# Design review: a minibinder against ribosomal protein bS16

The target is bacterial small ribosomal subunit protein bS16: MVRIRLRRIGSKGKPFYRIVVADQRAPRNGKYIDLIGTYDPLQDPPEISIDEEKINKWISNGAQPSDSVSSLMKTKGIEVK

The starting design is a 65-residue minibinder: GEYEIDDDQIKVTPLTAMVRGYLLNIALIRDKDGFVAVTYEPVDGSKVKFDYEEVRRIAIEKANQ

Computed backbone of the complex, before any changes:
């Protein structure tokens, strides 16, 4: 099963977020298959980047977005086809 | 690298709030370390720019009500 999930990386005071596609058989913090988006809250201005075409392609191929990713999609107006 | 926080330790709370007369769809992102970030879009699709820290403050206040 391929999942789309949100990860925070970096250090405790320096967050960076990724939206990634990962195989559920891989270790939880292992390598990801694809990078769908990023959010760096320390940029000026802070911006989220989500590749809408990529995320819909993966979902159409059976990837399962997490609740966190689904909430982000809803807020950004990204509809699942 | 220091560490990674997995999806199940990050909470994204969708909400709406009025900022400068515009209704915004807001996603409040909070992780287990207490860091809070926001991303937002005006509901009406307008391209008005907002002050990030103002929107973040308002979103936190609304979520804490």
């Amino acid at each position: 099963m391929v999942r789309i999930r949100l990860r925070r990386i970096g250090s405790k005071g320096k967050p960076f977020y990724r939206i990634v596609v990962a195989d559920q058989r891989a270790p939880r913090n292992g390598k990801y298959i694809d990078l769908i988006g990023t959010y760096d809250p320390l940029q000026d201005p802070p911006e989220i980047s989500i590749d809408e075409e990529k995320i819909n392609k993966w979902i159409s191929n059976g990837a399962q977005p997490s609740d966190s990713v689904s909430s982000l999609m809803k807020t950004k107006g990204i509809e699942v086809k | 690298g220091e560490y990674e926080i997995d999806d199940d330790q990050i909470k994204v709370t969708p909400l709406t709030a009025m900022v400068r007369g515009y209704l915004l769809n807001i996603a409040l992102i909070r992780d287990k370390d207490g860091f809070v970030a926001v991303t937002y879009e005006p509901v009406d699709g307008s391209k008005v720019k907002f002050d990030y820290e103002e929107v973040r403050r308002i979103a936190i206040e609304k979520a804490n009500q």

## The site

One side of the site is basic: the binder's N-terminal loop pairs with the backbone of target Leu6 and Arg8, while its acidic side chains meet target Arg5 and Arg28. On the other side, the binder's three strands cover target Tyr17, Tyr39, Ile48 and a helix bearing Ser68, Ser71, Leu72, Thr75 and Lys76.

Nothing here comes from an experiment; all structures and effects on binding are computed predictions. Each step applies mutations to the binder, starting from the best design so far, and is ranked against that design.

## The sheet face and its flanks

Step 1 combines E4L and T39L. Binder Glu4 lies against target Ile9 and Asn29, while binder Thr39 touches target Ile48 and hydrogen-bonds to Lys76. The variant ranks higher, and both mutations carry forward. The new Leu4 only grazes the target, but Leu39 settles among target Tyr39, Ile48, Thr75 and Lys76. Filling this largely nonpolar patch probably outweighs the lost hydrogen bond, although neither mutation is tested alone.

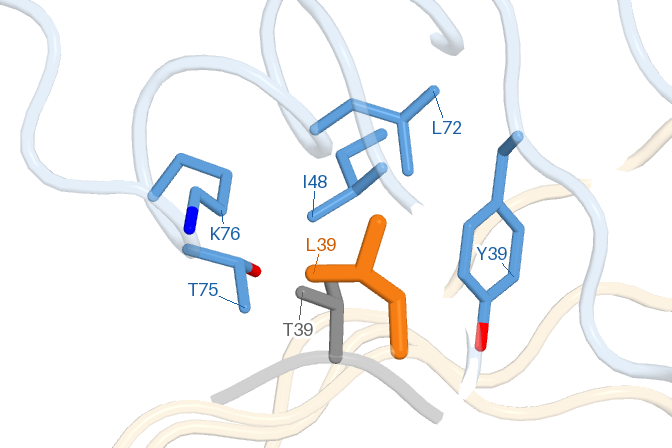
T39L among target Tyr39, Ile48, Leu72, Thr75 and Lys76, with the old side chain gray, the new one orange and target residues blue. Only one of the repeated predictions is pictured each time, with dashes for its possible hydrogen bonds; the text counts only contacts that most of the models share.

Step 2 makes N25T and F35L. Binder Asn25 rests on target Thr75, and binder Phe35 on target Arg8 and Pro15. This design ranks far lower. It cannot be placed reliably on the target, so there are no new contacts to interpret. Smaller side chains may loosen both ends of the sheet face.

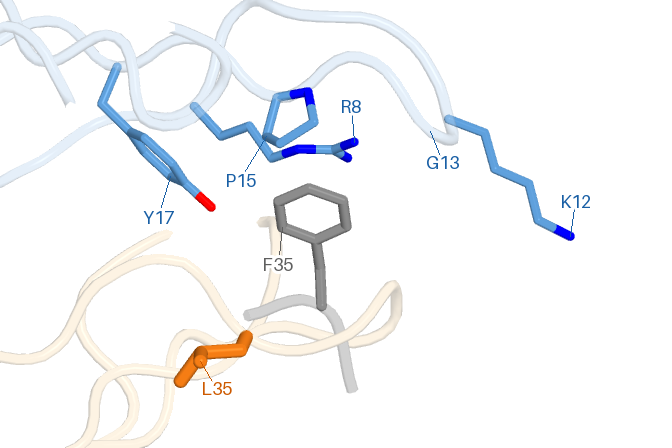
F35L beside target Arg8, Lys12, Pro15 and Tyr17.

Step 3 introduces I26H and A27H in the second strand, where binder Ala27 sits against target Thr75 and Ile26 just brushes it. The result ranks far lower, with no dependable binding arrangement. An imidazole ring may not fit where a methyl group meets the helix, or losing isoleucine may weaken the binder's fold.

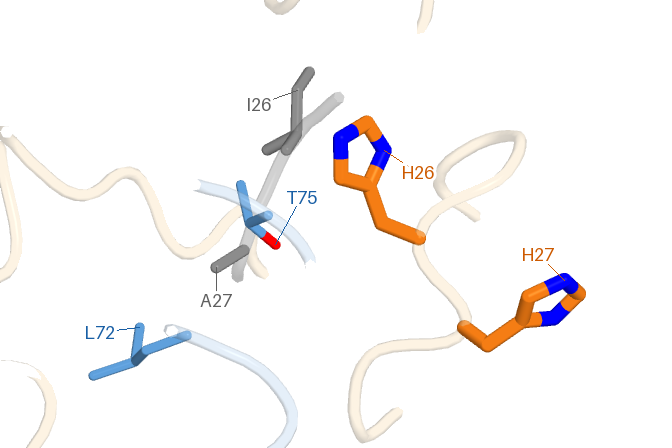
A27H and I26H overlaid on the earlier pose, near target Leu72 and Thr75.

Step 4 pairs L4Y with D33E. Binder Leu4 skims target Arg7 to Ile9, Arg28 and Asn29, and binder Asp33 scarcely reaches target Lys12. The pair ranks lower. Tyr4 now lies against target Arg7, Arg28, Asn29 and Gly30 and hydrogen-bonds to the Arg28 backbone, while binder Glu33 stays peripheral. These added contacts do not explain the decline.

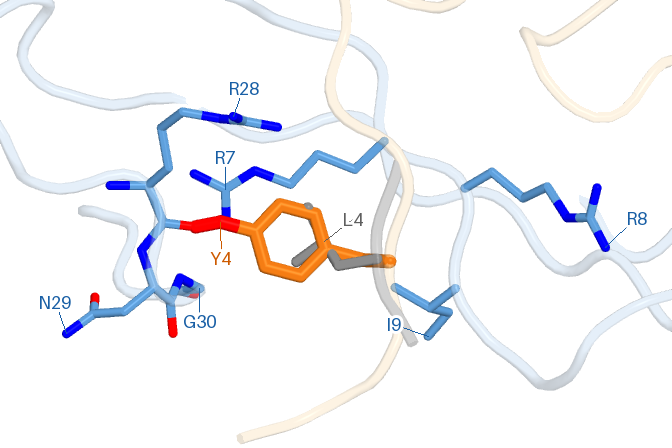
L4Y near target Arg7, Arg28, Asn29 and Gly30.

Step 5 brings Q9D and A27T. Binder Gln9 has only glancing contact with target Arg28, and binder Ala27 faces target Thr75. The design ranks far lower. Thr27 gains a hydrogen bond to target Thr75, but binder Ile29 loses target Leu72, binder Ala37 loses target Tyr17, and binder Asp8 loses its salt bridge to target Arg28. Together with step 3, this suggests that extra bulk at position 27 props the sheet away, though both steps include another mutation.

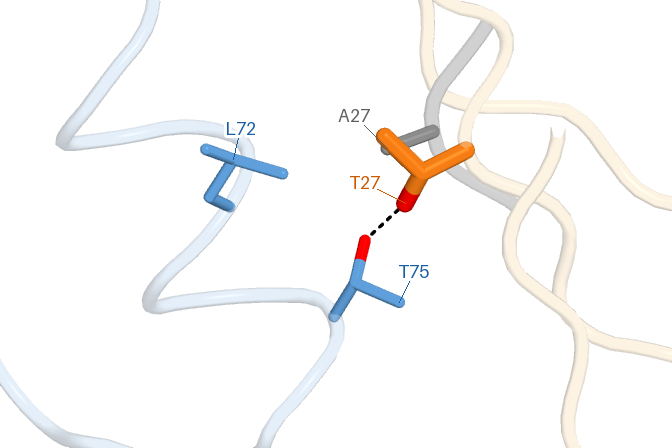
A27T facing target Leu72 and Thr75.

Step 6 tests P14K and V38A. Binder Pro14 contacts target Ser71, and the backbone of binder Val38 hydrogen-bonds to target Tyr39. Together they rank far lower. Lys14 hardly reaches the serine, the bond to target Tyr39 disappears, and binder Val12 slips from target Ser71 toward Asp67. Alanine has the same backbone groups as valine but favors strands less, so a shift in the sheet is a plausible cause.

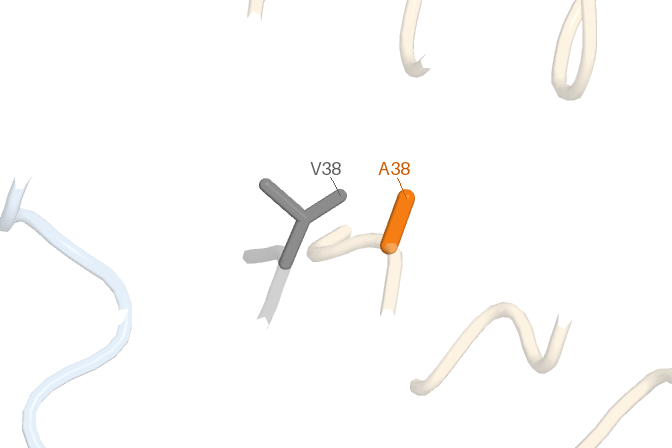
V38A, with no target residue near enough to be drawn.

Step 7 changes the third strand with A37L and E41R. Binder Ala37 touches target Tyr17, and binder Glu41 forms a salt bridge with target Lys76. The variant ranks far lower, and its position on the target is uncertain. Leucine may crowd the tyrosine, and arginine would put a positive charge beside the lysine; either could be responsible.

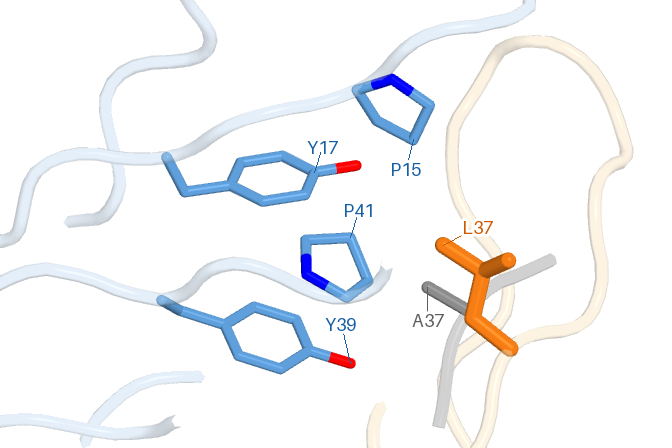
A37L among target Pro15, Tyr17, Tyr39 and Pro41.

## The arginine-rich edge

Step 8 applies I5L and D8A. Binder Ile5 lies along target Arg8, their backbones hydrogen-bonded, and binder Asp8 pairs with target Arg28. This combination ranks far lower. Leu5 preserves the isoleucine's contacts, but Ala8 cannot form a salt bridge, and binder Asp6 also loses its bridges to target Arg5 and Arg7. Weaker charge pairing across the loop is the likely cost.

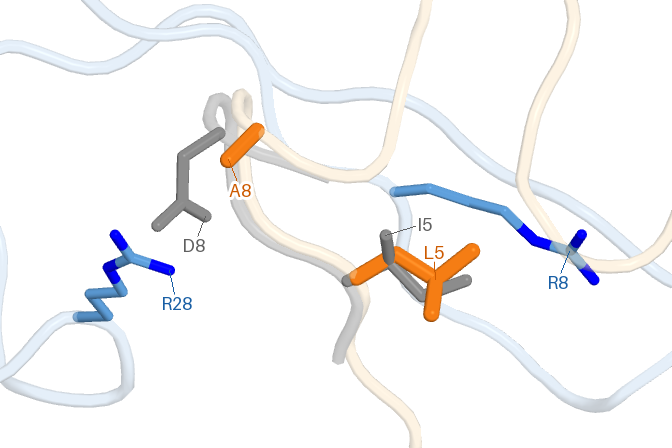
I5L and D8A with target Arg8 and Arg28.

Step 9 makes T13I and F35D. Binder Thr13 has no lasting contact with the target, while Phe35 leans on target Arg8 and Pro15. The design ranks higher and becomes the best design so far. Ile13 also stays off the interface, but Asp35 keeps contact with target Arg8, forms a salt bridge to it and hydrogen-bonds to the backbone of target Gly13. A carboxylate seems to suit this basic, polar corner better than a hydrophobic group, although isoleucine could also help by steadying its strand.

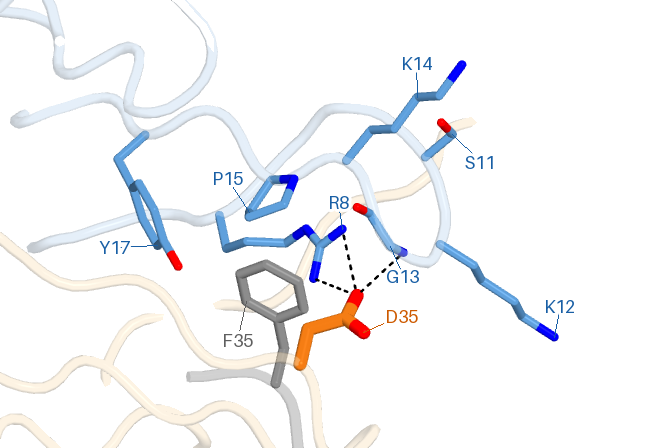
F35D beside target Arg8, Gly13 and Pro15.

Step 10 combines D7M and D8A. Binder Asp7 touches target Arg5 and hydrogen-bonds to the target's Leu6 backbone and Ser66, while binder Asp8 bridges to target Arg28. The result ranks far lower, and no convincing complex emerges. Methionine cannot reproduce the aspartate's side-chain hydrogen bonds, and removing both charges probably reduces attraction to the arginines.

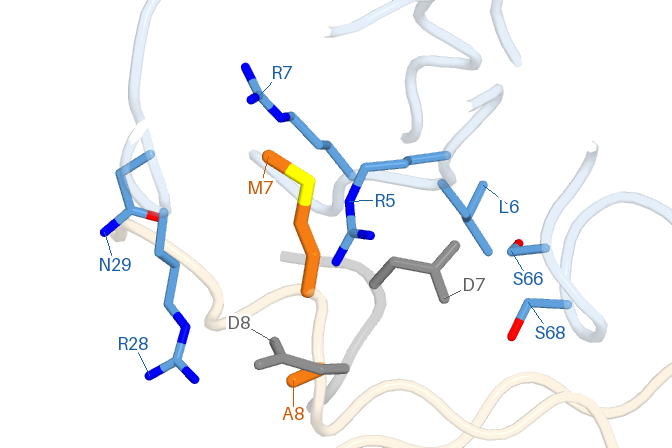
D7M and D8A overlaid on the earlier pose, near target Arg5, Leu6, Arg28 and Ser66.

Step 11 introduces D31Q and D35T. Both binder aspartates form salt bridges with target Arg8, and Asp35 also bonds to the backbone of target Gly13. The neutral pair ranks far lower, leaving the binding mode unresolved. Both replacements can still hydrogen-bond, which suggests that charge matters around this arginine.

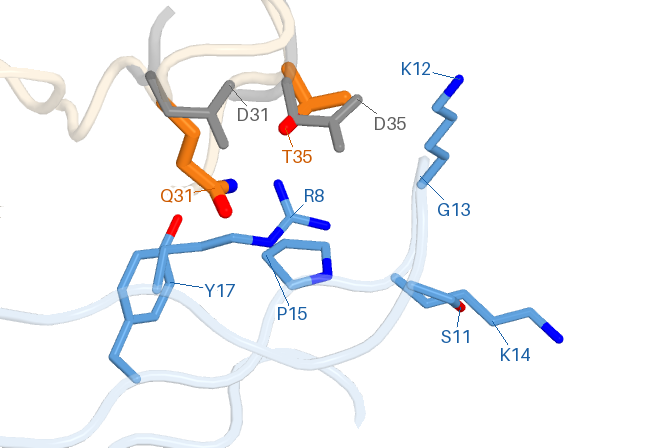
D35T and D31Q overlaid on the earlier pose, near target Arg8, Gly13 and Tyr17.

Step 12 tries D6E and T16R. Binder Asp6 bridges target Arg5 and Arg7 and touches Arg28, whereas binder Thr16 makes no consistent contact. This variant ranks higher, and both mutations are kept. Glu6 lies against target Arg7 and Arg28, retaining the salt bridge to Arg7 but not to Arg5, and binder Arg16 remains outside the interface. The longer acid may meet Arg7 more comfortably, but the contacts offer no clear explanation or way to divide the credit.

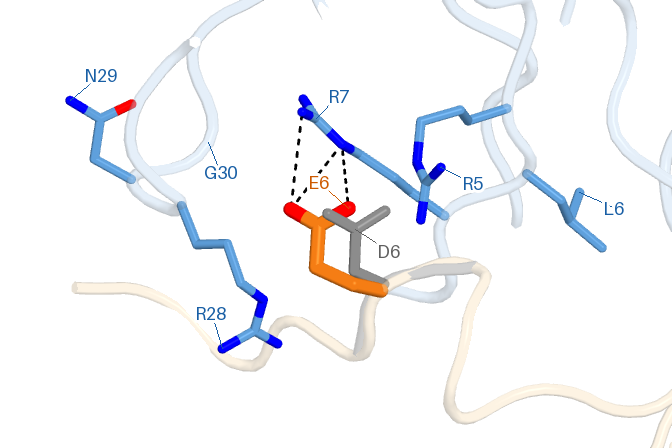
D6E among target Arg5, Arg7 and Arg28.

## Around target Tyr39 and the helix

Step 13 pairs D8E with Y52F. Binder Asp8 now only grazes target Arg5, and binder Tyr52 rests against target Pro41 and Pro46. The design ranks lower. Glu8 gains a salt bridge to target Arg5, but binder Phe52 loses target Pro46, and binder Leu39 loses target Thr75. The poorer packing may cost more than the new charge pair returns.

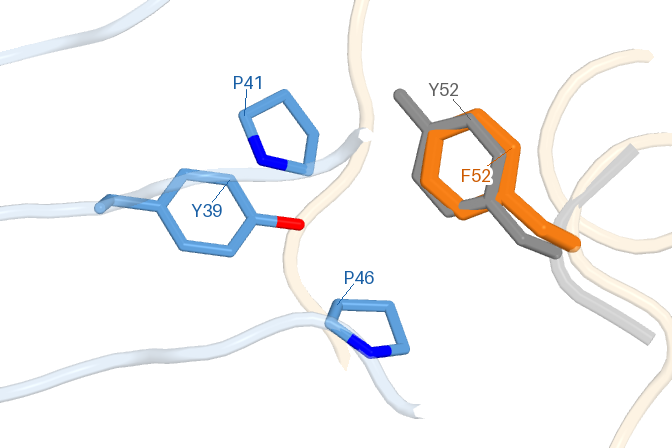
Y52F near target Tyr39, Pro41 and Pro46.

Step 14 makes I26W and V38E. Binder Ile26 is marginally in touch with target Thr75, and binder Val38 bonds through its backbone to target Tyr39. The variant ranks far lower and yields no trustworthy placement. Neither original side chain does much at the interface, so they may support the binder's own core, where a bulky ring or a charge could be disruptive.

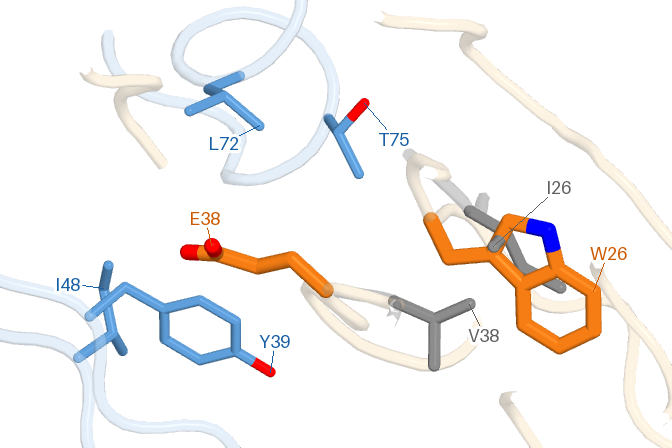
V38E and I26W overlaid on the earlier pose, near target Tyr39, Ile48, Leu72 and Thr75.

Step 15 applies Y3V and V12N. Binder Tyr3 covers target Arg8 and Gly10 to Lys12, and binder Val12 meets target Ser68, Ser71 and Leu72. This design ranks far lower, with no well-defined complex. Valine probably cannot span the loop as tyrosine does, and asparagine would bring a polar amide against the target's leucine.

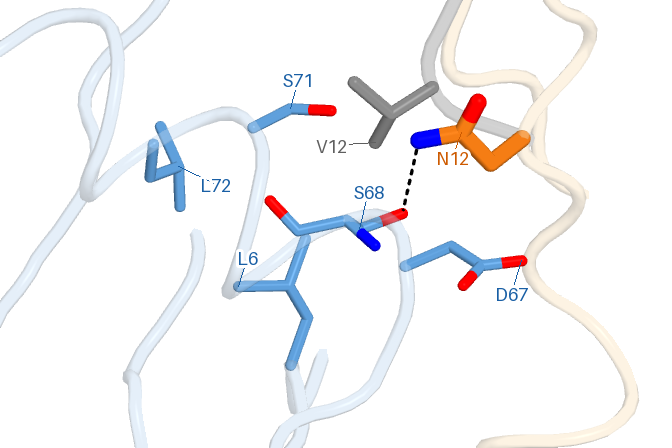
V12N facing target Ser68, Ser71 and Leu72.

Step 16 tests I29M and L39Y. Binder Ile29 touches target Tyr17 and Leu72, and binder Leu39 sits among target Tyr39, Ile48, Thr75 and Lys76. The pair ranks far lower. Met29 trades target Leu72 for Tyr39, while the binder's new tyrosine keeps the leucine's partners and adds Leu72. Contacts alone do not explain the drop; the patch may fit leucine better than either a small threonine or a large ring.

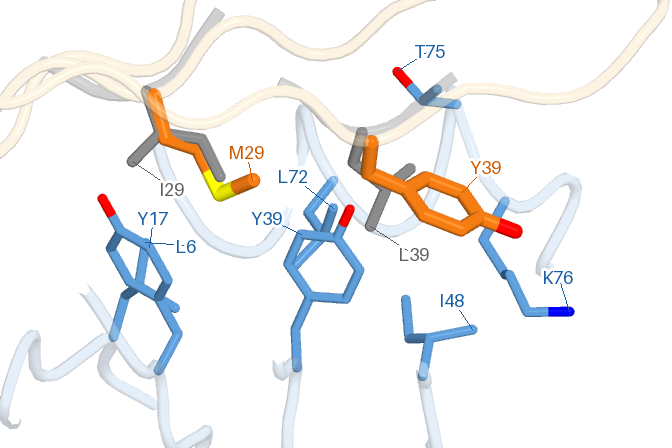
L39Y and I29M among target Tyr17, Tyr39, Ile48, Leu72 and Lys76.

## The whole interface

The best design overall comes from step 12 and carries E4L, D6E, T13I, T16R, F35D and T39L: GEYLIEDDQIKVIPLRAMVRGYLLNIALIRDKDGDVAVLYEPVDGSKVKFDYEEVRRIAIEKANQ

It ranks far higher than the starting design, and its interface is predicted with confidence.

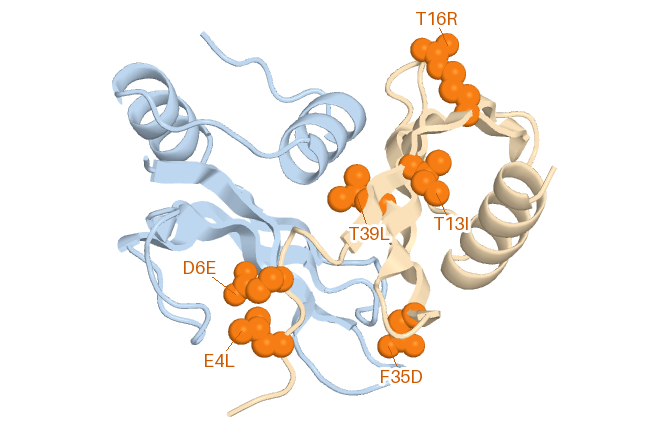
The final complex, with the target pale blue, the binder pale orange and side chains that differ from the start as orange spheres.

Because mutations come in pairs, preferences at single positions are inferences. Along the basic edge, the predictions favor well-placed acids: binder Glu6 at target Arg7, binder Asp7 at target Leu6 and Ser66, and binder Asp31 and Asp35 around target Arg8. Binder Ile5 and Asp7 supply the backbone pairing, and the ring of Tyr3 covers the adjoining target loop.

Across the sheet, they favor compact nonpolar side chains: binder Val12 and Ile29 against target Leu72, alanine at binder positions 27 and 37, and binder Leu39 between target Ile48 and the helix. At the rim, they keep binder Glu41 beside target Lys76 and binder Tyr52 on target Pro41 and Pro46. Binder Ile26 and Val38 appear best left branched and hydrophobic.

The predictions disfavor neutralizing the acids that face the arginines, reversing the charge at binder position 41, enlarging the interface alanines or making binder position 12 polar. Extra contacts are a poor guide by themselves: tyrosine at binder position 4 or 39 touches more of the target, yet both designs rank lower.